# Shaping a minibinder against LolB

We begin with a 75-residue helical minibinder resting against a β-sheet of its target, the outer-membrane lipoprotein LolB from Jezberella montanilacus. Nothing here is measured in the laboratory: every structure and binding effect is a computational prediction.

The target sequence: MLLAGCAVTEIPAPVSTADFARSGRFAVQSQRFNQNPENSQGGFAWQDRGNTLLLDLISPMGGTLARVSVNSREAVLTRSNGETISATSPDELIQIAIGQNMPVSDLRDWLRGRLSKHAASTVRDLSRDELGHLTGFTQDGWQVNLSKYDGLGPRAIALRRDLAGQQLSIRLIVD

The starting binder: SDDDDGFDWKKNAKFTLEQYWEMFEKEFEAEGVPPGKDVIDAIEQKFLRHRKSFRKLLGDDYDDAWEDLKREKRQ

A model of the two together, with the target as the first chain:
Amino acid sequence: MLLAGCAVTEIPAPVSTADFARSGRFAVQSQRFNQNPENSQGGFAWQDRGNTLLLDLISPMGGTLARVSVNSREAVLTRSNGETISATSPDELIQIAIGQNMPVSDLRDWLRGRLSKHAASTVRDLSRDELGHLTGFTQDGWQVNLSKYDGLGPRAIALRRDLAGQQLSIRLIVD
Amino acid sequence: SDDDDGFDWKKNAKFTLEQYWEMFEKEFEAEGVPPGKDVIDAIEQKFLRHRKSFRKLLGDDYDDAWEDLKREKRQ
Repeated sequence: MLLAGCAVTEIPAPVSTADFARSGRFAVQSQRFNQNPENSQGGFAWQDRGNTLLLDLISPMGGTLARVSVNSREAVLTRSNGETISATSPDELIQIAIGQNMPVSDLRDWLRGRLSKHAASTVRDLSRDELGHLTGFTQDGWQVNLSKYDGLGPRAIALRRDLAGQQLSIRLIVD
Repeated sequence: SDDDDGFDWKKNAKFTLEQYWEMFEKEFEAEGVPPGKDVIDAIEQKFLRHRKSFRKLLGDDYDDAWEDLKREKRQ
């Protein structure tokens, strides 16, 4: 038994249907050189159970656009018509679903107000507020700002990336 | 929310509404709705039917963005 400082056998804690859940809305703005801006906006529902992540993307008209599930082996996109697409990275699936890359794997930590596990080698310009909350940093070309914390994490997330002739801005607002 | 990178929630919301306006316009035109006032009225009714979801998912700037778009389209 490995609880409260006991050294014991590992039994994975039962994962509830939604060990960490957030919902809200997203907005994406993409500007490529000499092209019209591209925008996407909608809602999201995020359910992270440790072993699995389920992300629903929701149309501004209220219907589900796509569902992305991630486990230790793969990420799977399910479209509203039942078609599925598998990839090793959920980031590729989000590009298929809404036409833009999002760093879904890093967002698992960022939505909790934490740096991702690989950040120690790549993070720059780290800032915190007076309460010690992580508020800003640069990682892997992403400029990240986190704010409006509640007891679970930031409720406002701003991501920016300027790479390969594309300026990409992403905003998440958590309910 | 306020951002230093020029991201503007109202502008983004209006852009999103314009995309849906165009989509609805094409749908109604394909259904034979006459251009002009009739198609505009039909589009506005479509937005009204989905108002709750648009407001929720586009956020606090929805109302202003929608009023601006309606004014622009009726000119």

The binder's opening loop and first helix lie across the target's strands. Its Asp5 forms a salt bridge with LolB's Arg171, while its Phe7 and Trp9 settle around LolB's Ala27 and Arg171. Further along, binder residues Tyr20, Phe24, His50, Ser53, Phe54, Leu57 and Leu58 gather around a target loop bearing Pro60 and Met61.

All mutations are in the binder. Each variant is built from, and compared with, the best design so far, which we call the reference.

## 1. Positions 12 and 58

We change asparagine 12 to glycine and leucine 58 to phenylalanine, and predicted binding is far weaker. In the reference, Asn12 hydrogen-bonds to LolB's Asn39 and Gln41, and Leu58 rests against its Gln41 and Pro60. The variant cannot be placed reliably. Glycine may loosen the helix, or the ring may crowd its neighbours.

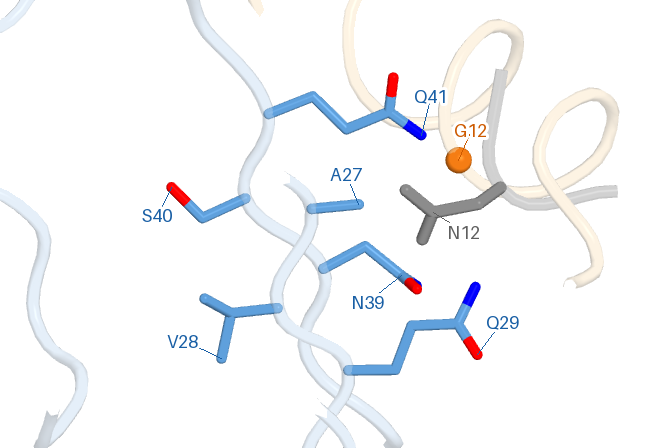
Asparagine 12 to glycine, with the old side chain in gray, the new residue in orange, and target residues including Asn39 and Gln41 in blue. The close-ups each come from a single predicted structure, whose polar contacts are dashed; the text follows the consensus of the predictions, so the two can differ.

## 2. Positions 7 and 50

With phenylalanine 7 to leucine and histidine 50 to isoleucine, computed binding goes down sharply. Phe7 lies against the target's Ala27, Gln29, Ser169 and Arg171, and His50 against its Met61. Flat rings may suit these surfaces better than branched chains, but there is no trustworthy model of the new complex to check.

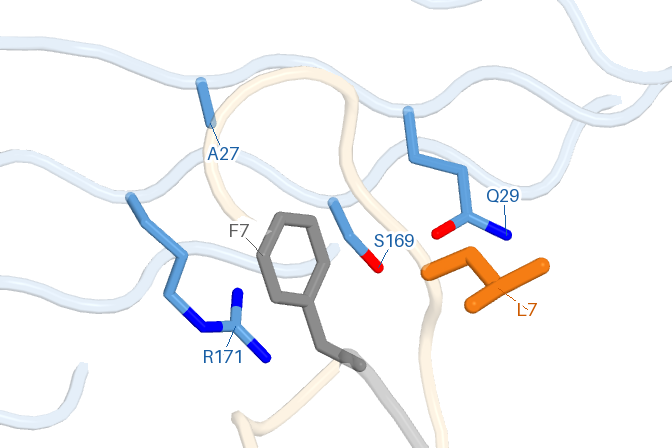
Phenylalanine 7 to leucine, overlaid on the reference pose near target Ala27, Gln29 and Arg171.

## 3. Positions 7 and 56

Now take phenylalanine 7 to tyrosine and lysine 56 to arginine. The predicted effect is strongly negative, and the binder's placement becomes uncertain. Since Lys56 only grazes the target's Arg25, suspicion falls on the new hydroxyl at position 7, which may be hard to accommodate against the sheet.

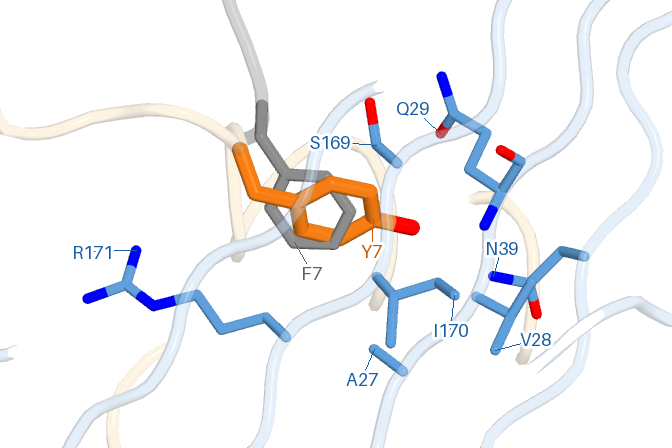
Phenylalanine 7 to tyrosine, with target Ala27, Gln29, Ser169 and Arg171.

## 4. Positions 1 and 15

We change serine 1 to aspartate and phenylalanine 15 to glutamine, and predicted affinity increases. Position 1 makes no lasting target contact in either form. Phe15 leans on LolB's Pro37 and Asn39, whereas Gln15 keeps only Asn39. An amide may be a better neighbour for that polar residue, although the contacts alone don't explain the gain. Both mutations enter the reference.

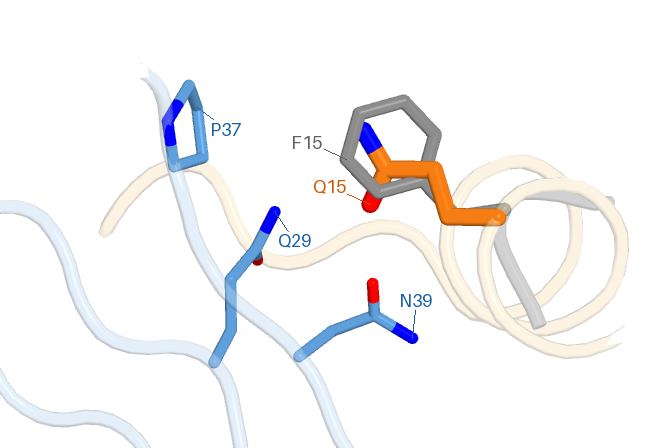
Phenylalanine 15 to glutamine, beside target Gln29, Pro37 and Asn39.

## 5. Positions 15 and 53

Glutamine 15 to methionine, together with serine 53 to glutamine, makes predicted binding much weaker. Met15 regains contact with the target's Pro37. Ser53 touches the target's Met61 and hydrogen-bonds to the backbone of Pro60 and Gly62, while Gln53 merely rests on Pro60. The binder's Asp5 also loses a hydrogen bond to target Ser169. Perhaps glutamine is too long to sit so close to the loop.

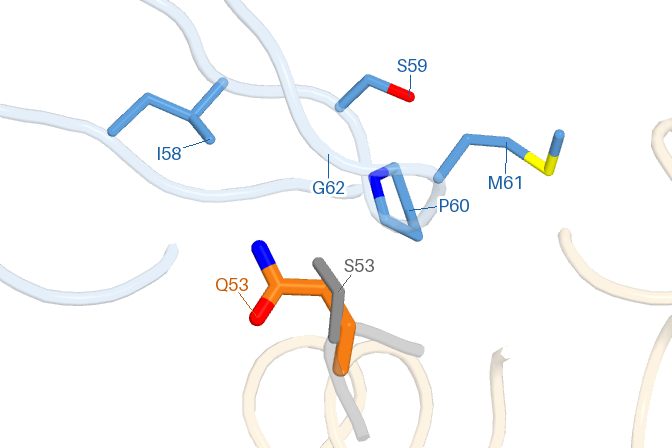
Serine 53 to glutamine, at target Pro60, Met61 and Gly62.

## 6. Positions 20 and 54

Next come tyrosine 20 to aspartate and phenylalanine 54 to tyrosine. Predicted affinity decreases greatly. Both original rings press against LolB's Pro60 and Met61, and Tyr20 also hydrogen-bonds to its Ser59. No dependable arrangement emerges for the variant. Placing a charge and a hydroxyl against this nonpolar patch is probably costly, since both prefer water.

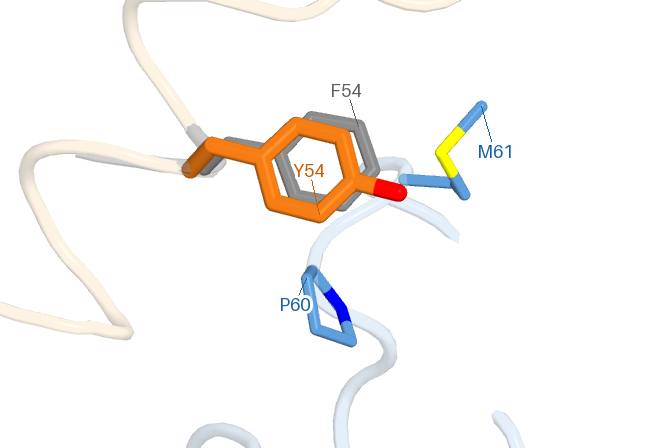
Phenylalanine 54 to tyrosine, beside target Pro60 and Met61.

## 7. Positions 9 and 54

When we change tryptophan 9 to aspartate and phenylalanine 54 to valine, computed binding goes down steeply. Trp9 spans the target's Arg25, Ala27, Gln41, Arg171 and Ile173, and Phe54 covers its Pro60 and Met61. The new complex is too uncertain to read. Aspartate might seem a good partner for those arginines, but charge seemingly cannot make up for the aromatic surface removed here.

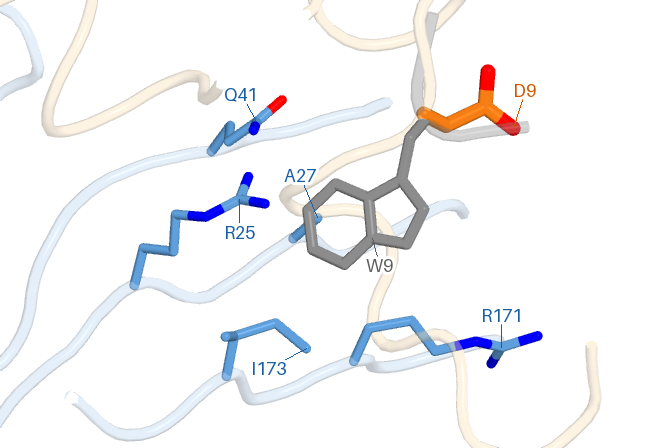
Tryptophan 9 to aspartate, superimposed on the reference pose near target Arg25, Ala27, Arg171 and Ile173.

## 8. Positions 12 and 53

For asparagine 12 to glutamine with serine 53 to isoleucine, the predicted effect is negative. Asn12 now touches only LolB's Asn39, while Gln12 also reaches Ala27 and hydrogen-bonds to the backbone of Val28 and Ser40. Ile53, however, gives up serine's bonds to the target loop, and neighbouring Phe54 loses its backbone bond to target Pro60. Bulk at position 53 may outweigh a useful extension at position 12.

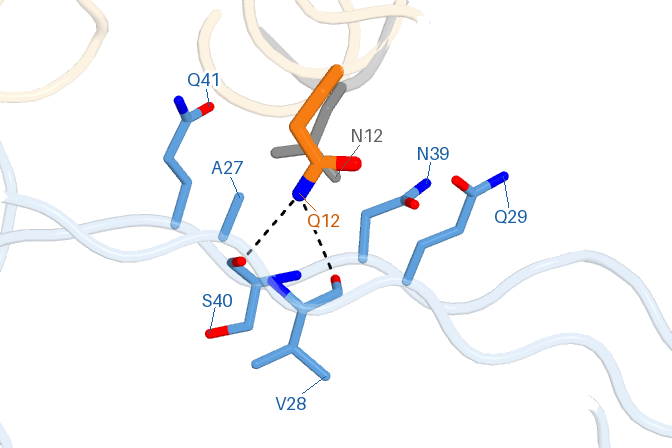
Asparagine 12 to glutamine, among target Ala27, Val28, Asn39 and Ser40.

## 9. Positions 19 and 20

Here we have glutamine 19 to isoleucine and tyrosine 20 to phenylalanine, and predicted binding is weaker. Gln19 hydrogen-bonds to the target's Asn39, which Ile19 hardly reaches. Phe20 stays against the target's Pro60 and Met61 but lacks the hydroxyl that bonds to Ser59. The lost polar contacts are a plausible cause, even though binder Thr16 gains a bond to the target backbone at Gln41.

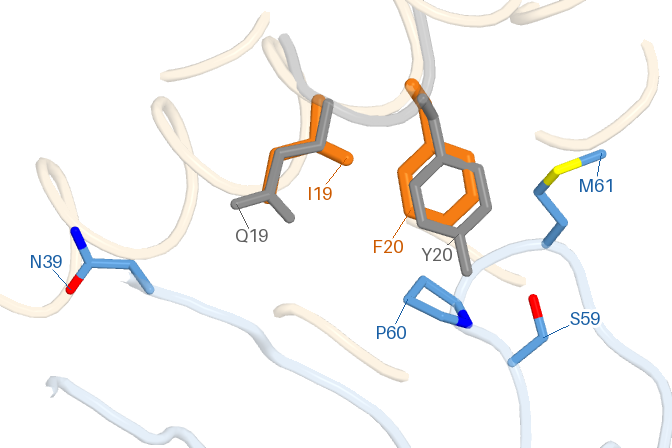
Tyrosine 20 to phenylalanine and glutamine 19 to isoleucine, with target Asn39, Ser59, Pro60 and Met61.

## 10. Positions 19 and 54

With glutamine 19 to aspartate and phenylalanine 54 to histidine, predicted affinity decreases. The shorter Asp19 loses the hydrogen bonds to LolB's Asn39. His54 still meets Pro60 and Met61 on the target and bonds to the Pro60 backbone, but binder Ser53 lets go of Met61 and Gly62. Either the shorter reach or the more polar ring could be responsible.

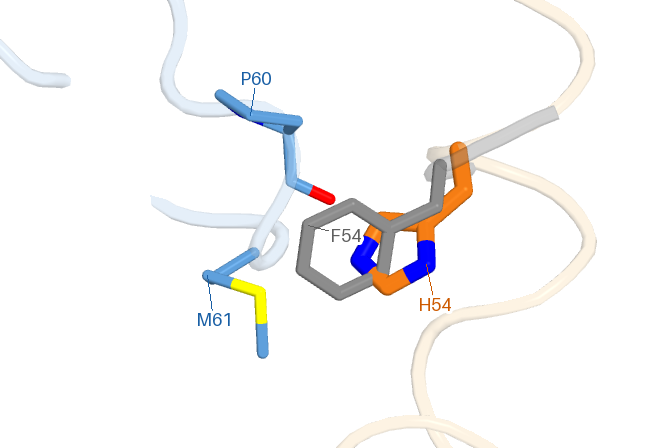
Phenylalanine 54 to histidine, next to target Pro60 and Met61.

## 11. Positions 2 and 5

We change aspartate 2 to tryptophan and aspartate 5 to glutamine, and computed binding goes down. Asp2 makes a backbone hydrogen bond to the target's Arg171. Asp5 forms a salt bridge with that arginine and also contacts Arg160 and Ser169. Neither replacement holds on to the target, suggesting that this basic patch prefers an acidic loop.

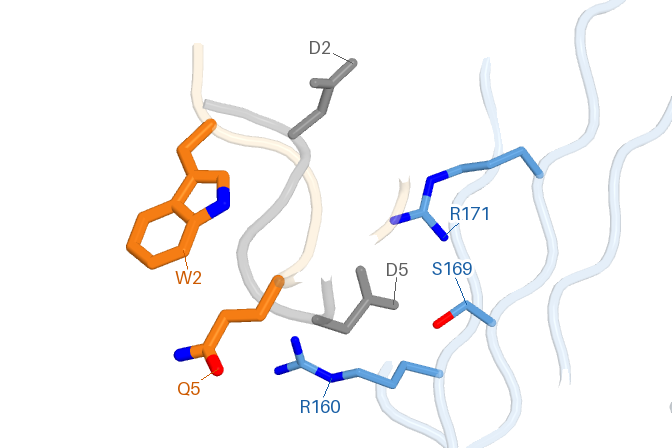
Aspartate 5 to glutamine and aspartate 2 to tryptophan, near target Arg160, Ser169 and Arg171.

## 12. Positions 13 and 54

Alanine 13 to histidine, paired with phenylalanine 54 to leucine, has a negative predicted effect. His13 gains a hydrogen bond to LolB's Gln41, which alanine only brushes. Leu54 still touches the target's Pro60 and Met61, but the backbone bond to Pro60 disappears. Binder Trp9 and Ser53 also lose contact with target Arg25 and Met61, respectively. Hydrophobicity alone may not replace phenylalanine's shape, though His13 could share the blame.

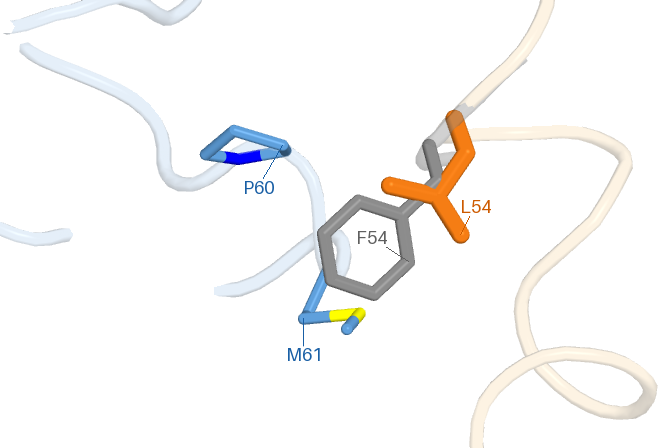
Phenylalanine 54 to leucine, with target Pro60 and Met61.

## 13. Positions 4 and 7

Now consider aspartate 4 to glutamate and phenylalanine 7 to tyrosine. Predicted binding is far weaker. Position 4 loses a marginal contact with the target's Arg160. Tyr7 keeps the target's Ala27 and Arg171 but leaves Gln29, and binder Asp5 loses its bond to Ser169. These shifts look small for such a drop, yet tyrosine has now fared badly with different partners, which points toward its hydroxyl.

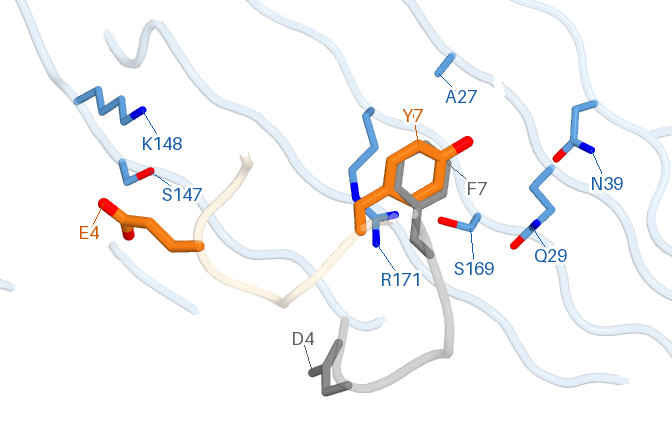
Phenylalanine 7 to tyrosine and aspartate 4 to glutamate, near target Ala27, Gln29, Ser169 and Arg171.

## 14. Positions 13 and 57

With alanine 13 to valine and leucine 57 to asparagine, computed binding goes up. Val13, like alanine, only skims LolB's Gln41. Asn57 gives up leucine's contacts with target Gln41 and Ile58, stays against Gly42, Gly43 and Pro60, and adds hydrogen bonds to the backbone of Ser59 and Pro60. An amide satisfying exposed backbone is a plausible source of the gain.

Nearby, binder Tyr20 loses its bond to target Ser59, and binder Ser53 trades its bonds to Pro60 and Gly62 for one to Met61, so those particular bonds appear dispensable. We carry both mutations forward.

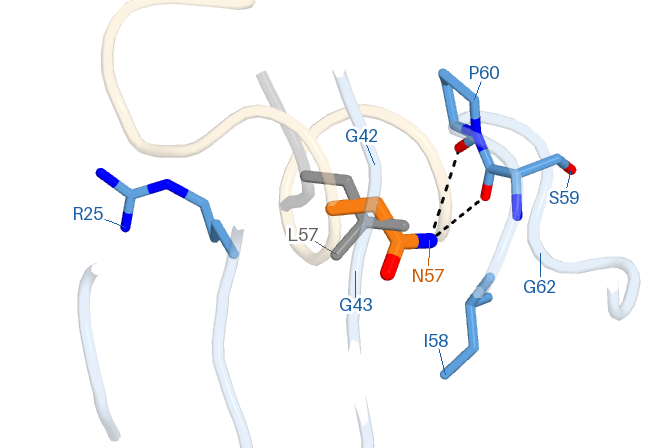
Leucine 57 to asparagine, among target Gly42, Gly43, Ser59 and Pro60.

## 15. Positions 12 and 13

Next come asparagine 12 to phenylalanine and valine 13 to threonine. Predicted binding is stronger. Where Asn12 meets only the target's Asn39, Phe12 spreads across Ala27, Val28, Gln29, Asn39 and Gln41. Thr13, similar in shape to valine, adds a hydrogen bond to that same Gln41. Broader coverage and the new bond may both help, despite binder Asn57 slipping off target Gly42. This variant becomes the reference.

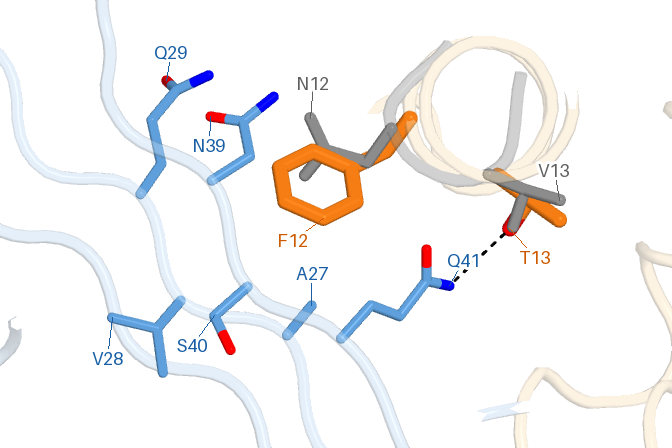
Asparagine 12 to phenylalanine and valine 13 to threonine, with target Ala27, Val28, Gln29, Asn39 and Gln41.

## 16. Positions 20 and 57

We change tyrosine 20 to lysine and asparagine 57 to proline, and predicted affinity decreases sharply. Tyr20 covers LolB's Pro60 and Met61, and Asn57 bonds to that loop's backbone. The variant finds no convincing position on the target. Lysine would bring charge to a nonpolar patch, while proline lacks the amide side chain and may distort the helix.

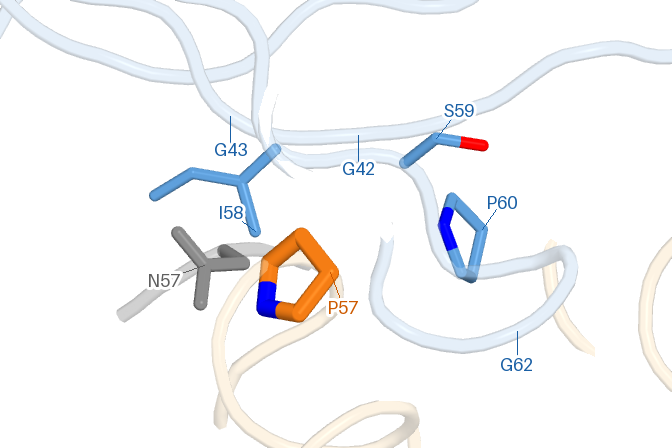
Asparagine 57 to proline, near target Gly43, Ser59 and Pro60.

## 17. Positions 24 and 53

For phenylalanine 24 to leucine with serine 53 to threonine, computed binding goes down. Phe24 reaches the target's Met61, whereas Leu24 has no persistent contact. Thr53 touches Met61 just as serine does. The lost ring is the more visible explanation, but threonine's extra methyl group may also cost something.

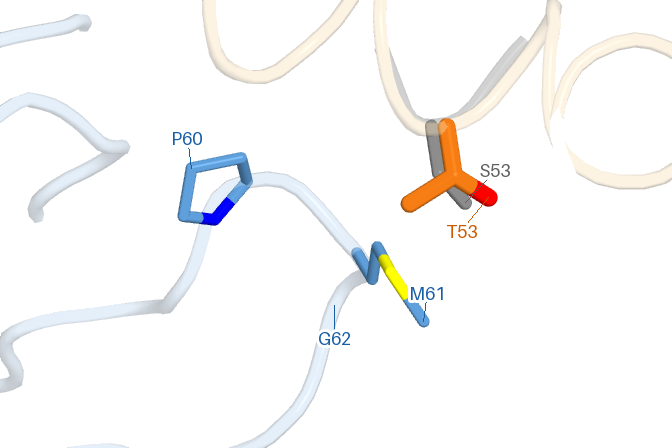
Serine 53 to threonine, beside target Pro60, Met61 and Gly62.

## 18. Positions 66 and 71

With tryptophan 66 to tyrosine and arginine 71 to glutamate, predicted affinity is essentially unchanged. Both positions lie in the binder's third helix and make no sustained contact with LolB before or after, which probably explains the indifference. We keep the reference.

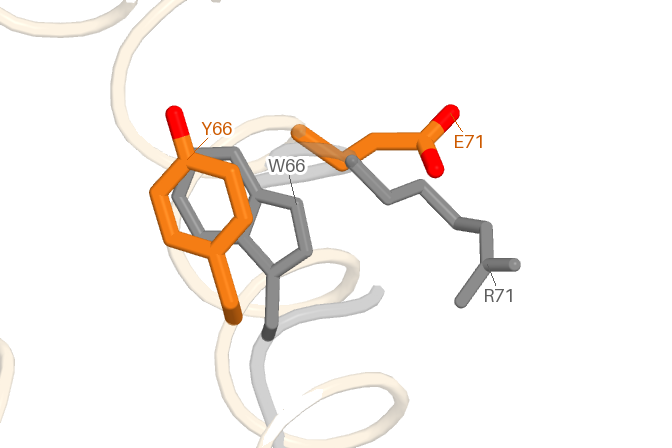
Tryptophan 66 to tyrosine and arginine 71 to glutamate, with no target residue near enough to show.

## What LolB wants from a binder

The best design overall is variant 15, whose predicted binding is far stronger than that of the starting design. It carries Asp1, Phe12, Thr13, Gln15 and Asn57, and its interface is modelled with confidence.

Its sequence: DDDDDGFDWKKFTKQTLEQYWEMFEKEFEAEGVPPGKDVIDAIEQKFLRHRKSFRKNLGDDYDDAWEDLKREKRQ

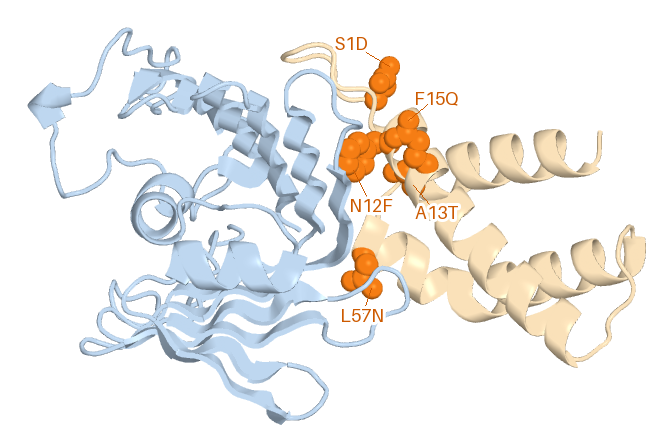
The whole final complex, with LolB in pale blue, the binder in pale orange, and side chains that differ from the start as orange spheres.

On LolB's sheet, around Ala27, the predictions favor broad aromatic surfaces, supplied by the binder's Phe7, Trp9 and Phe12. Beside these they favor polar partners: binder Thr13 and Thr16 for target Gln41, binder Gln15 for target Asn39, and an acidic Asp5 for target Arg160 and Arg171. Glutamine also seems worth keeping at binder position 19.

At the target's Pro60 and Met61, the predictions favor an enclosure of rings from the binder's Tyr20, Phe24, His50 and Phe54, completed by Leu58. They also favor a small serine at position 53, and an asparagine at position 57 to hydrogen-bond with the loop's backbone.

Because the mutations come in pairs, each single-residue preference remains an inference. With that caution, the predictions advise against tyrosine at binder position 7, extra bulk at 53, charge at 20, and glycine or proline in the contacting helices. They favor keeping the opening loop acidic and the existing aromatic contacts intact.